The binder, a 68-residue minibinder, covered a mixed surface on prefoldin subunit beta from a Thermococci archaeon: a stretch of helix and the neighbouring strands with their loops. All structures and binding outcomes below came from computation, and none from experiment.

Target sequence: MTEELPPRLRNMVSQLQQLQQQAQVIHTQRRQYEIQLAETERALEELNKVKNDAEVRAYKMIGNVLVTKGVNEIINELEDRKESLETRIKTLSNQESRIMKKIQDLQEKIRTEIGGVGAG

Starting binder: SPFFVASLFVIPPDNSEPTLDRIYRRLMRILRRNSPERQAERRARRIIRVVREARRDGHRVVIVIDLP

At the start, the binder's second strand paired with the target strand running through R57, Y59 and M61. Its first strand lay against the target helix bearing Q36 and A43, and its second helix reached target Y59, M61, N64 and L66. Each mutant was compared with its parent, the best design up to that point.

## Mutant 1

Q to E at position 39 altered a residue of the binder's second helix that hydrogen-bonded to target N64. In predicted binding, the mutant matched the parent, which was kept. E39 only grazed N64, suggesting that the hydrogen bond contributed little.

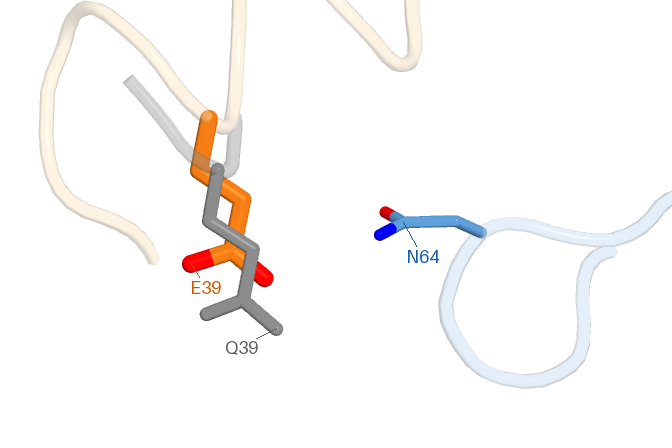
Q to E at binder position 39 beside target N64, with the old side chain gray, the new one orange and target residues blue. In every panel, a dashed line is a polar contact in that particular model; the text goes by what most predictions agree on, which may be fewer bonds.

## Mutant 2

R to F at position 60 and D to S at position 66 changed both ends of the binder's second strand. R60 had a salt bridge to target D53, contact with V56 and backbone bonds to E55 and R57; D66 lay against target K60 and backbone-bonded to M61. Following these substitutions, predicted binding was greatly reduced, and the parent stayed. The mutant could not be placed reliably on the target. Losing charges that complemented the target may have mattered, but the substitutions were not separated.

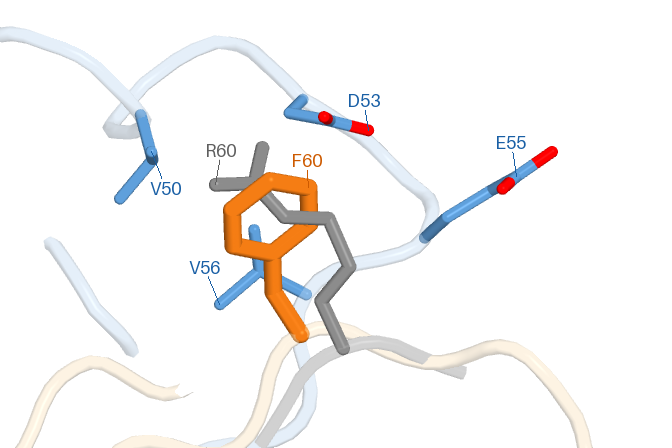
R to F at binder position 60, with target V50, D53, E55 and V56.

## Mutant 3

L to V at position 8 shortened a first-strand side chain resting on target A43, E46 and L47. With it, the binder ranked above the parent in predicted binding and became the new parent. V8 kept the same partners, while binder F3 and R43 shed some contacts, so the contacts did not explain the gain. Valine favors strand geometry and may have fitted more comfortably against the target helix.

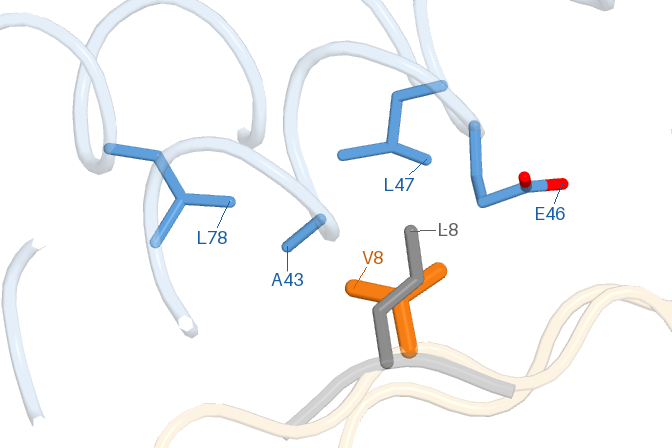
L to V at binder position 8, with target A43, E46, L47 and L78.

## Mutant 4

V to M at position 8 put a longer, flexible side chain where valine met target A43, E46 and L47. The computed verdict was reduced binding, so V8 stayed. M8 left that patch and touched target L78 instead. Since valine outranked both leucine and methionine, the site appeared to prefer a compact hydrophobic residue.

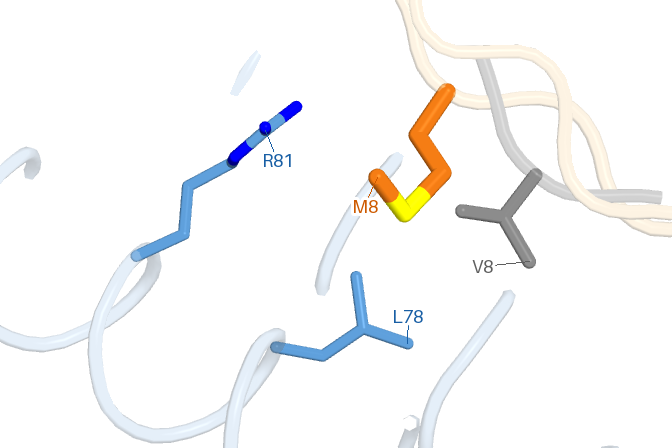
V to M at binder position 8, with the old binder laid onto the new pose and target L78 and R81 drawn.

## Mutant 5

H to I at position 59 replaced a binder loop residue that leaned on target R57. Swapped into the parent, it left predicted binding about the same and was not adopted. I59 reached target V56 as well as R57, but salt bridges from binder R33 to target E39 and binder R60 to target D53 disappeared. Gains and losses may have cancelled.

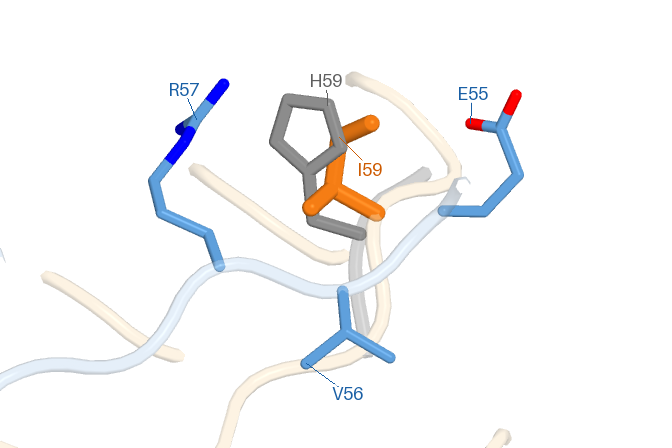
H to I at binder position 59, with target E55, V56 and R57.

## Mutant 6

I to M at position 47 came with L to Q at position 67. I47, in the second helix, sat against target M61 and L66, while L67 merely brushed target M61 and G63. Predicted binding went down sharply, and the parent was kept. M47 retained both partners, Q67 made no consistent contact, and binder I63 lost target Y59. A more flexible residue at 47 or a polar one at 67 could have loosened the hydrophobic packing.

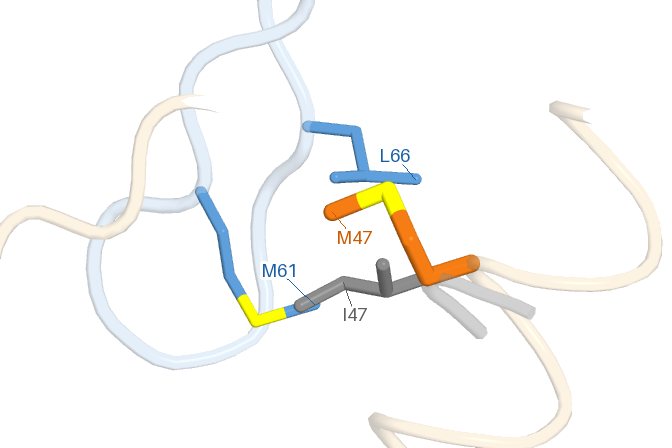
I to M at binder position 47, with target M61 and L66.

## Mutant 7

F to Y at position 3 was paired with A to Q at position 54. F3, in the opening loop, touched target Q32 and Q36, and A54, in the second helix, touched target Y59. The pair's predicted standing was level with the parent, and neither was retained. Y3 kept the same neighbours and Q54 added a hydrogen bond to Y59, while binder R33 lost its salt bridge to target E39. The added polar groups seemed tolerated, with no net benefit.

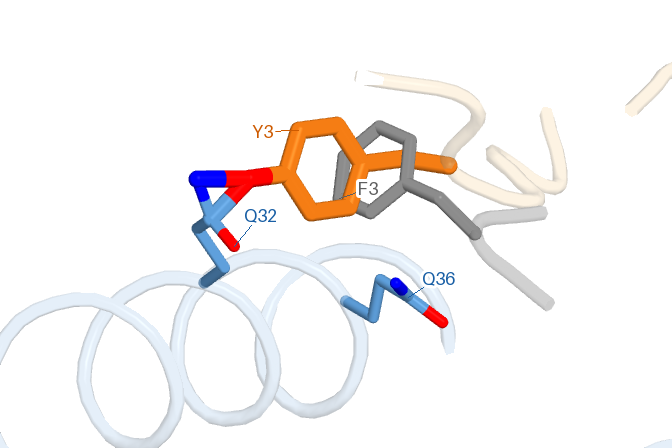
F to Y at binder position 3, with target Q32 and Q36.

## Mutant 8

V to N at position 10 was combined with H to I at position 59. V10, in the first strand, skimmed target E46 and V50; H59 contacted target R57. Following this pair, predicted binding was enhanced, and the mutant became the parent. N10 remained marginal, I59 spread across target E55, V56 and R57, and binder D57 gained a salt bridge to target R57. Because I59 alone had been neutral, the gain probably required N10, by itself or with I59, although N10's own contacts did not show why.

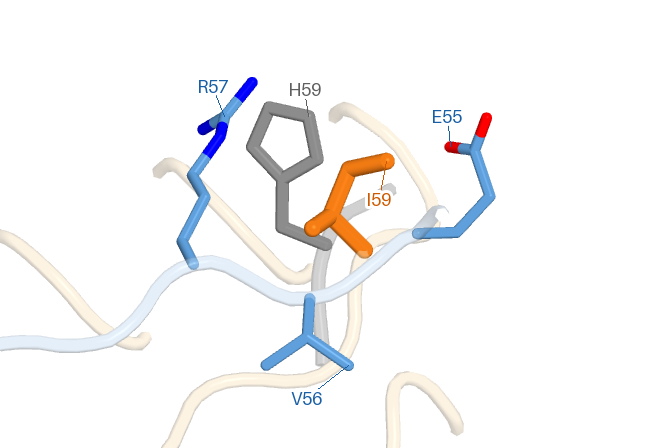
H to I at binder position 59, with target E55, V56 and R57.

## Mutant 9

F to Y at position 4 accompanied R to L at position 60. F4, in the opening loop, made a backbone hydrogen bond to target R81; R60 lay against target V50 and V56 and backbone-bonded to R57. With these substitutions, the binder ranked far below the parent in predicted binding and was dropped. Y4 touched R81 without the hydrogen bond, and L60 kept V56 and R57 but lost V50. Both hydrophobic replacements of R60 had now fared badly, hinting that its reach or charge mattered near acidic target D53 and E55, though neither was tested alone.

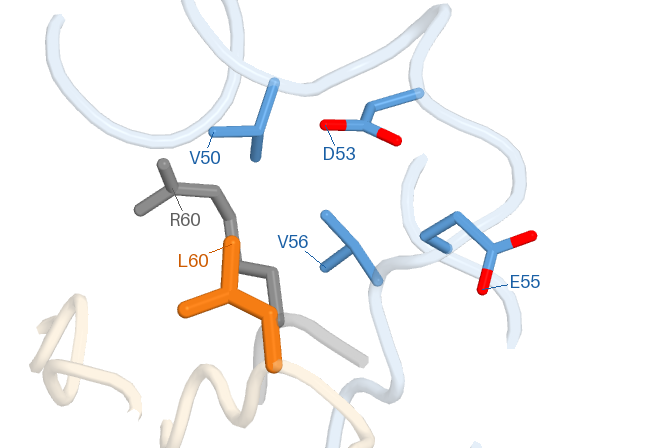
R to L at binder position 60, with target V50, D53, E55 and V56.

## Mutant 10

F to Y at position 4 was next paired with A to I at position 54. F4 had its backbone bond to target R81, and A54 now only grazed target R57. The computed verdict was greatly reduced binding, so the parent stood. Both new residues kept those contacts, but binder D57 lost its salt bridge to target R57 and binder Q39 its bond to target N64. Isoleucine, branched close to the backbone, may have suited the helix less well than alanine or glutamine, but Y4 could also have contributed.

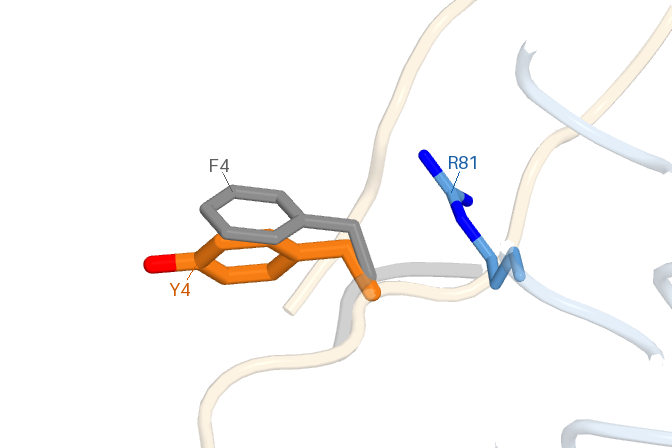
F to Y at binder position 4, with target R81.

## Mutant 11

V to I at position 50 enlarged a second-helix residue touching target Y59 and L66. Swapped into the parent, it did not appreciably alter predicted binding, and V50 was kept. I50 held Y59, but both it and binder I47 lost target L66. The extra carbon apparently rearranged the packing without improving it.

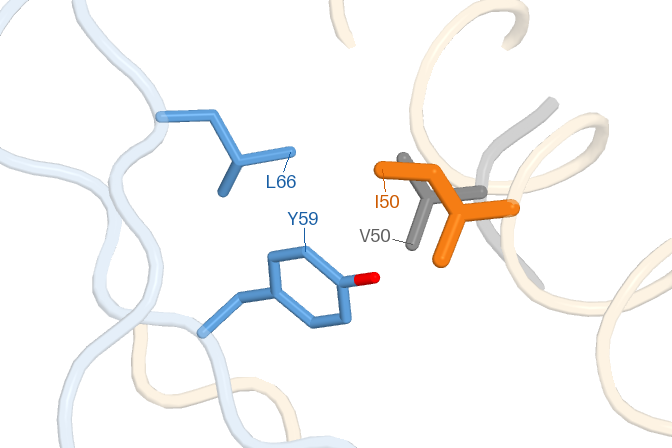
V to I at binder position 50, with target Y59 and L66.

## Mutant 12

I to M at position 63 and D to Q at position 66 both fell in the second strand. I63 rested on target Y59, and D66 formed salt bridges with target K60 and R81. Modelled binding fell steeply, leaving the parent in place. M63 added contact with target L66, and Q66 hydrogen-bonded to K60 and the M61 backbone, but the salt bridges were gone. A neutral amide probably complemented this basic patch less well, although M63 may have shared the cost.

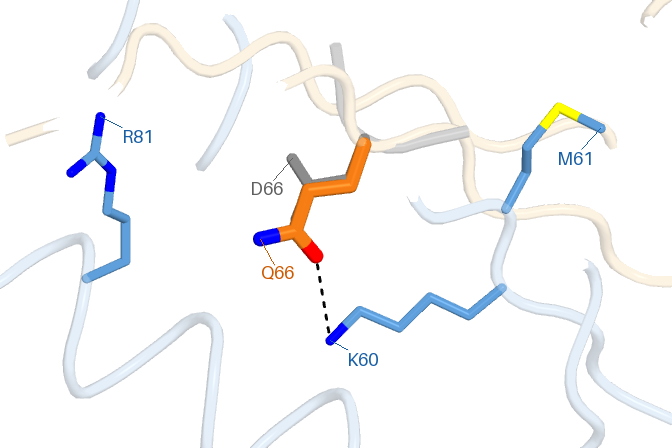
D to Q at binder position 66, with target K60, M61 and R81.

## Mutant 13

I to H at position 65 changed a second-strand residue in only faint contact with target M61. In predicted binding, the mutant underperformed the parent by a wide margin and was discarded. H65 touched M61 more fully, yet binder V64 lost target K60, and binder D57 and Q39 also lost contacts. The polar ring may have disturbed the strand or the binder's own core.

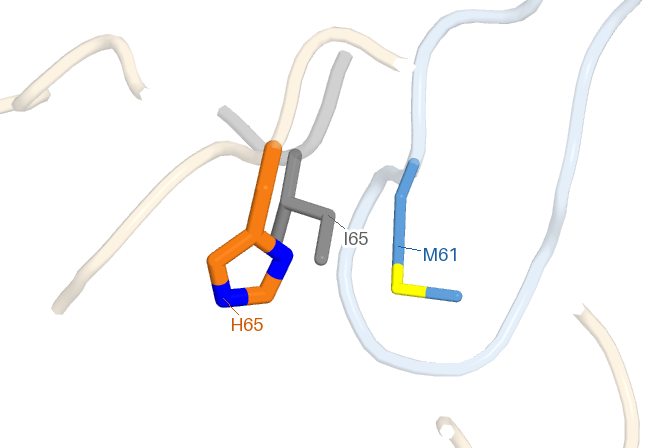
I to H at binder position 65, with target M61.

## Mutant 14

F to Y at position 4 came with N back to V at position 10. F4 was backbone-bonded to target R81, and N10 skimmed target E46 and V50. Following these substitutions, predicted binding was reduced, and the parent remained. Y4 only brushed target Q36 and R81. V10 settled against target E46, which binder V8 lost. This was consistent with a benefit from N10, though Y4 confounded the comparison.

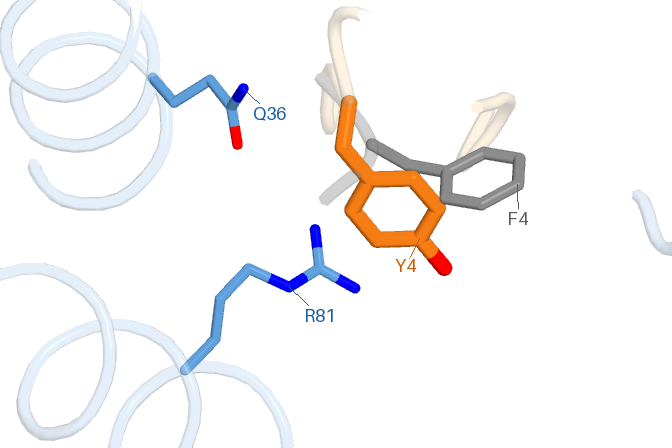
F to Y at binder position 4, with target Q36 and R81.

## Mutant 15

V to R at position 5 and A to V at position 6 changed adjacent first-strand residues. V5 touched target E39, and A6 lay loosely near target E39, A43, L78 and R81. With both, the binder ranked above the parent in predicted binding and replaced it. R5 formed a salt bridge with E39, while V6 made a backbone hydrogen bond to E39 and nestled against it and A43. Charge pairing and closer packing plausibly helped, but neither substitution could be credited alone.

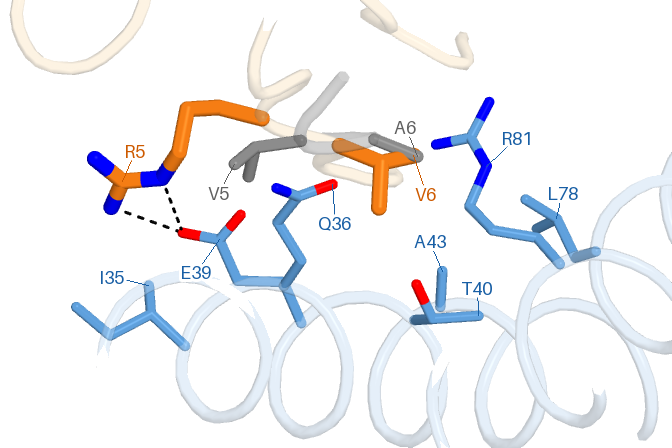
V to R at binder position 5 and A to V at position 6, with target residues including Q36, E39, T40 and A43.

## Mutant 16

F to Y at position 4 was tested alone, in a parent where F4 only grazed target Q36, E39 and R81. The computed verdict was essentially unchanged binding, and F4 stayed. Y4 made a backbone hydrogen bond to Q36. This tolerance suggested that its partner substitutions drove the losses in mutants 9, 10 and 14, although those had a different parent.

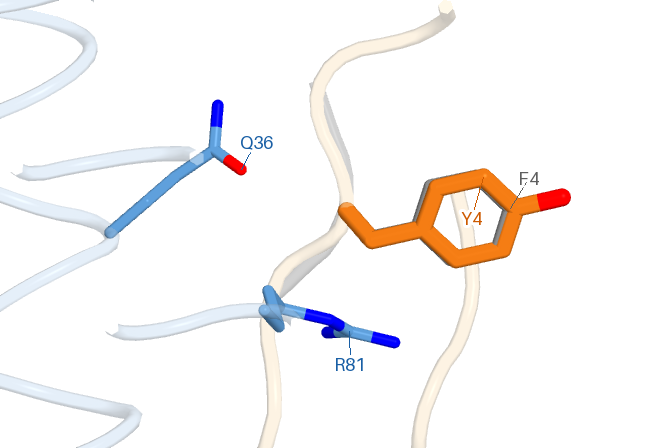
F to Y at binder position 4, with target Q36 and R81.

## Mutant 17

V to T at position 61 introduced a hydroxyl into a second-strand residue lying against target Y59. Swapped into the parent, it impaired predicted binding and was not kept. T61 touched target V56 instead and backbone-bonded to E55 and R57, while binder V6 lost target E39 and binder V8 lost target A43. The strand pairing appeared to have slipped, perhaps because threonine suited the aromatic ring less well.

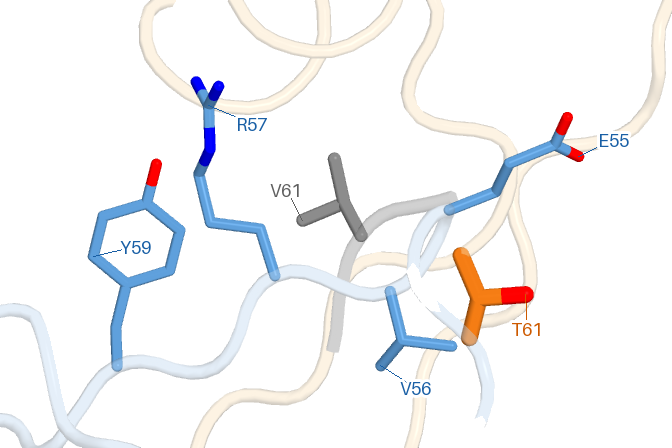
V to T at binder position 61, with target E55, V56, R57 and Y59.

## Mutant 18

I to M at position 63 was combined with V to I at position 64. I63 touched target Y59; V64 backbone-bonded to target Y59 and M61 and contacted K60 and I74. Predicted binding went down, and the parent was kept. M63 additionally reached target L66 and I64 reached target L47, but binder D57 lost its salt bridge to target R57, and binder I59 lost target E55. Changed packing in mid-strand may have displaced the adjoining loop.

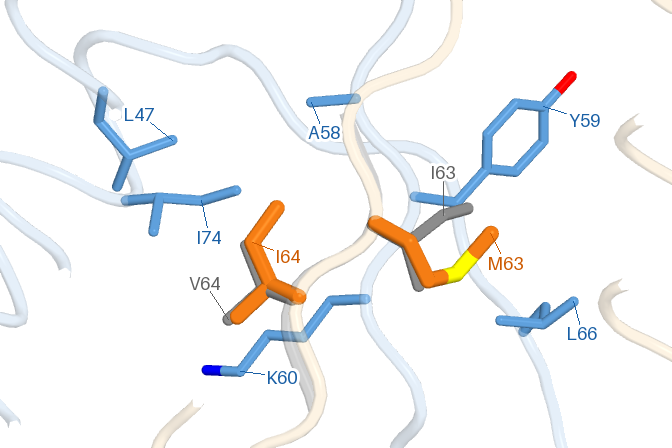
I to M at binder position 63 and V to I at position 64, with target L47, A58, Y59, K60, L66 and I74.

## What the target favored

Mutant 15 was the best design overall, carrying R5, V6, V8, N10 and I59. Its predicted binding was far better than the starting binder's, and its interface was modelled with confidence.

Final binder: SPFFRVSVFNIPPDNSEPTLDRIYRRLMRILRRNSPERQAERRARRIIRVVREARRDGIRVVIVIDLP

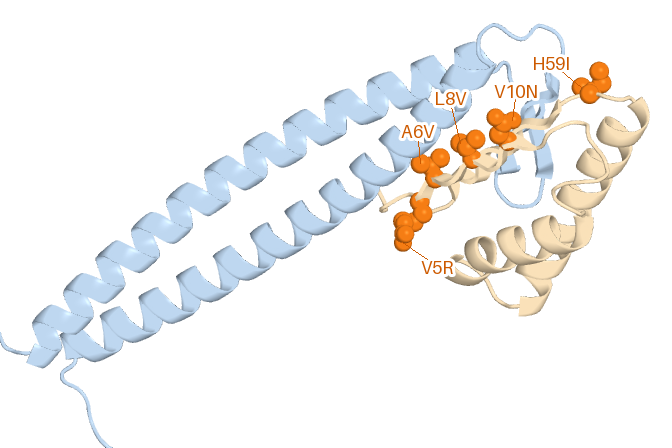
The final complex, with the target pale blue, the binder pale orange and side chains that differ from the start as orange spheres.

The predictions favored a second strand paired through binder R60, V62 and V64 with the backbone of target R57, Y59 and M61. Binder V61, I63, I47 and V50 supplied branched hydrophobic side chains for target Y59, M61 and L66, and binder R43 and R46 hydrogen-bonded to the target loop at G63 and N64. Against the target helix, a compact valine was preferred at binder position 8, and the best design had another at position 6.

The favored design also matched charges, with binder R5 against target E39, binder D57 against target R57, and binder D66 against target K60 and R81. N10 with I59 was favored as a pair.

The predictions argued against long side chains at binder position 8 and against threonine at 61 or histidine at 65. Less certainly, since these came only in pairs, they disfavored removing the charge at 60 or 66, methionine at 47 or 63, isoleucine at 54 or 64, and glutamine at 67. Extra local contacts were not enough for better predicted binding when contacts elsewhere gave way.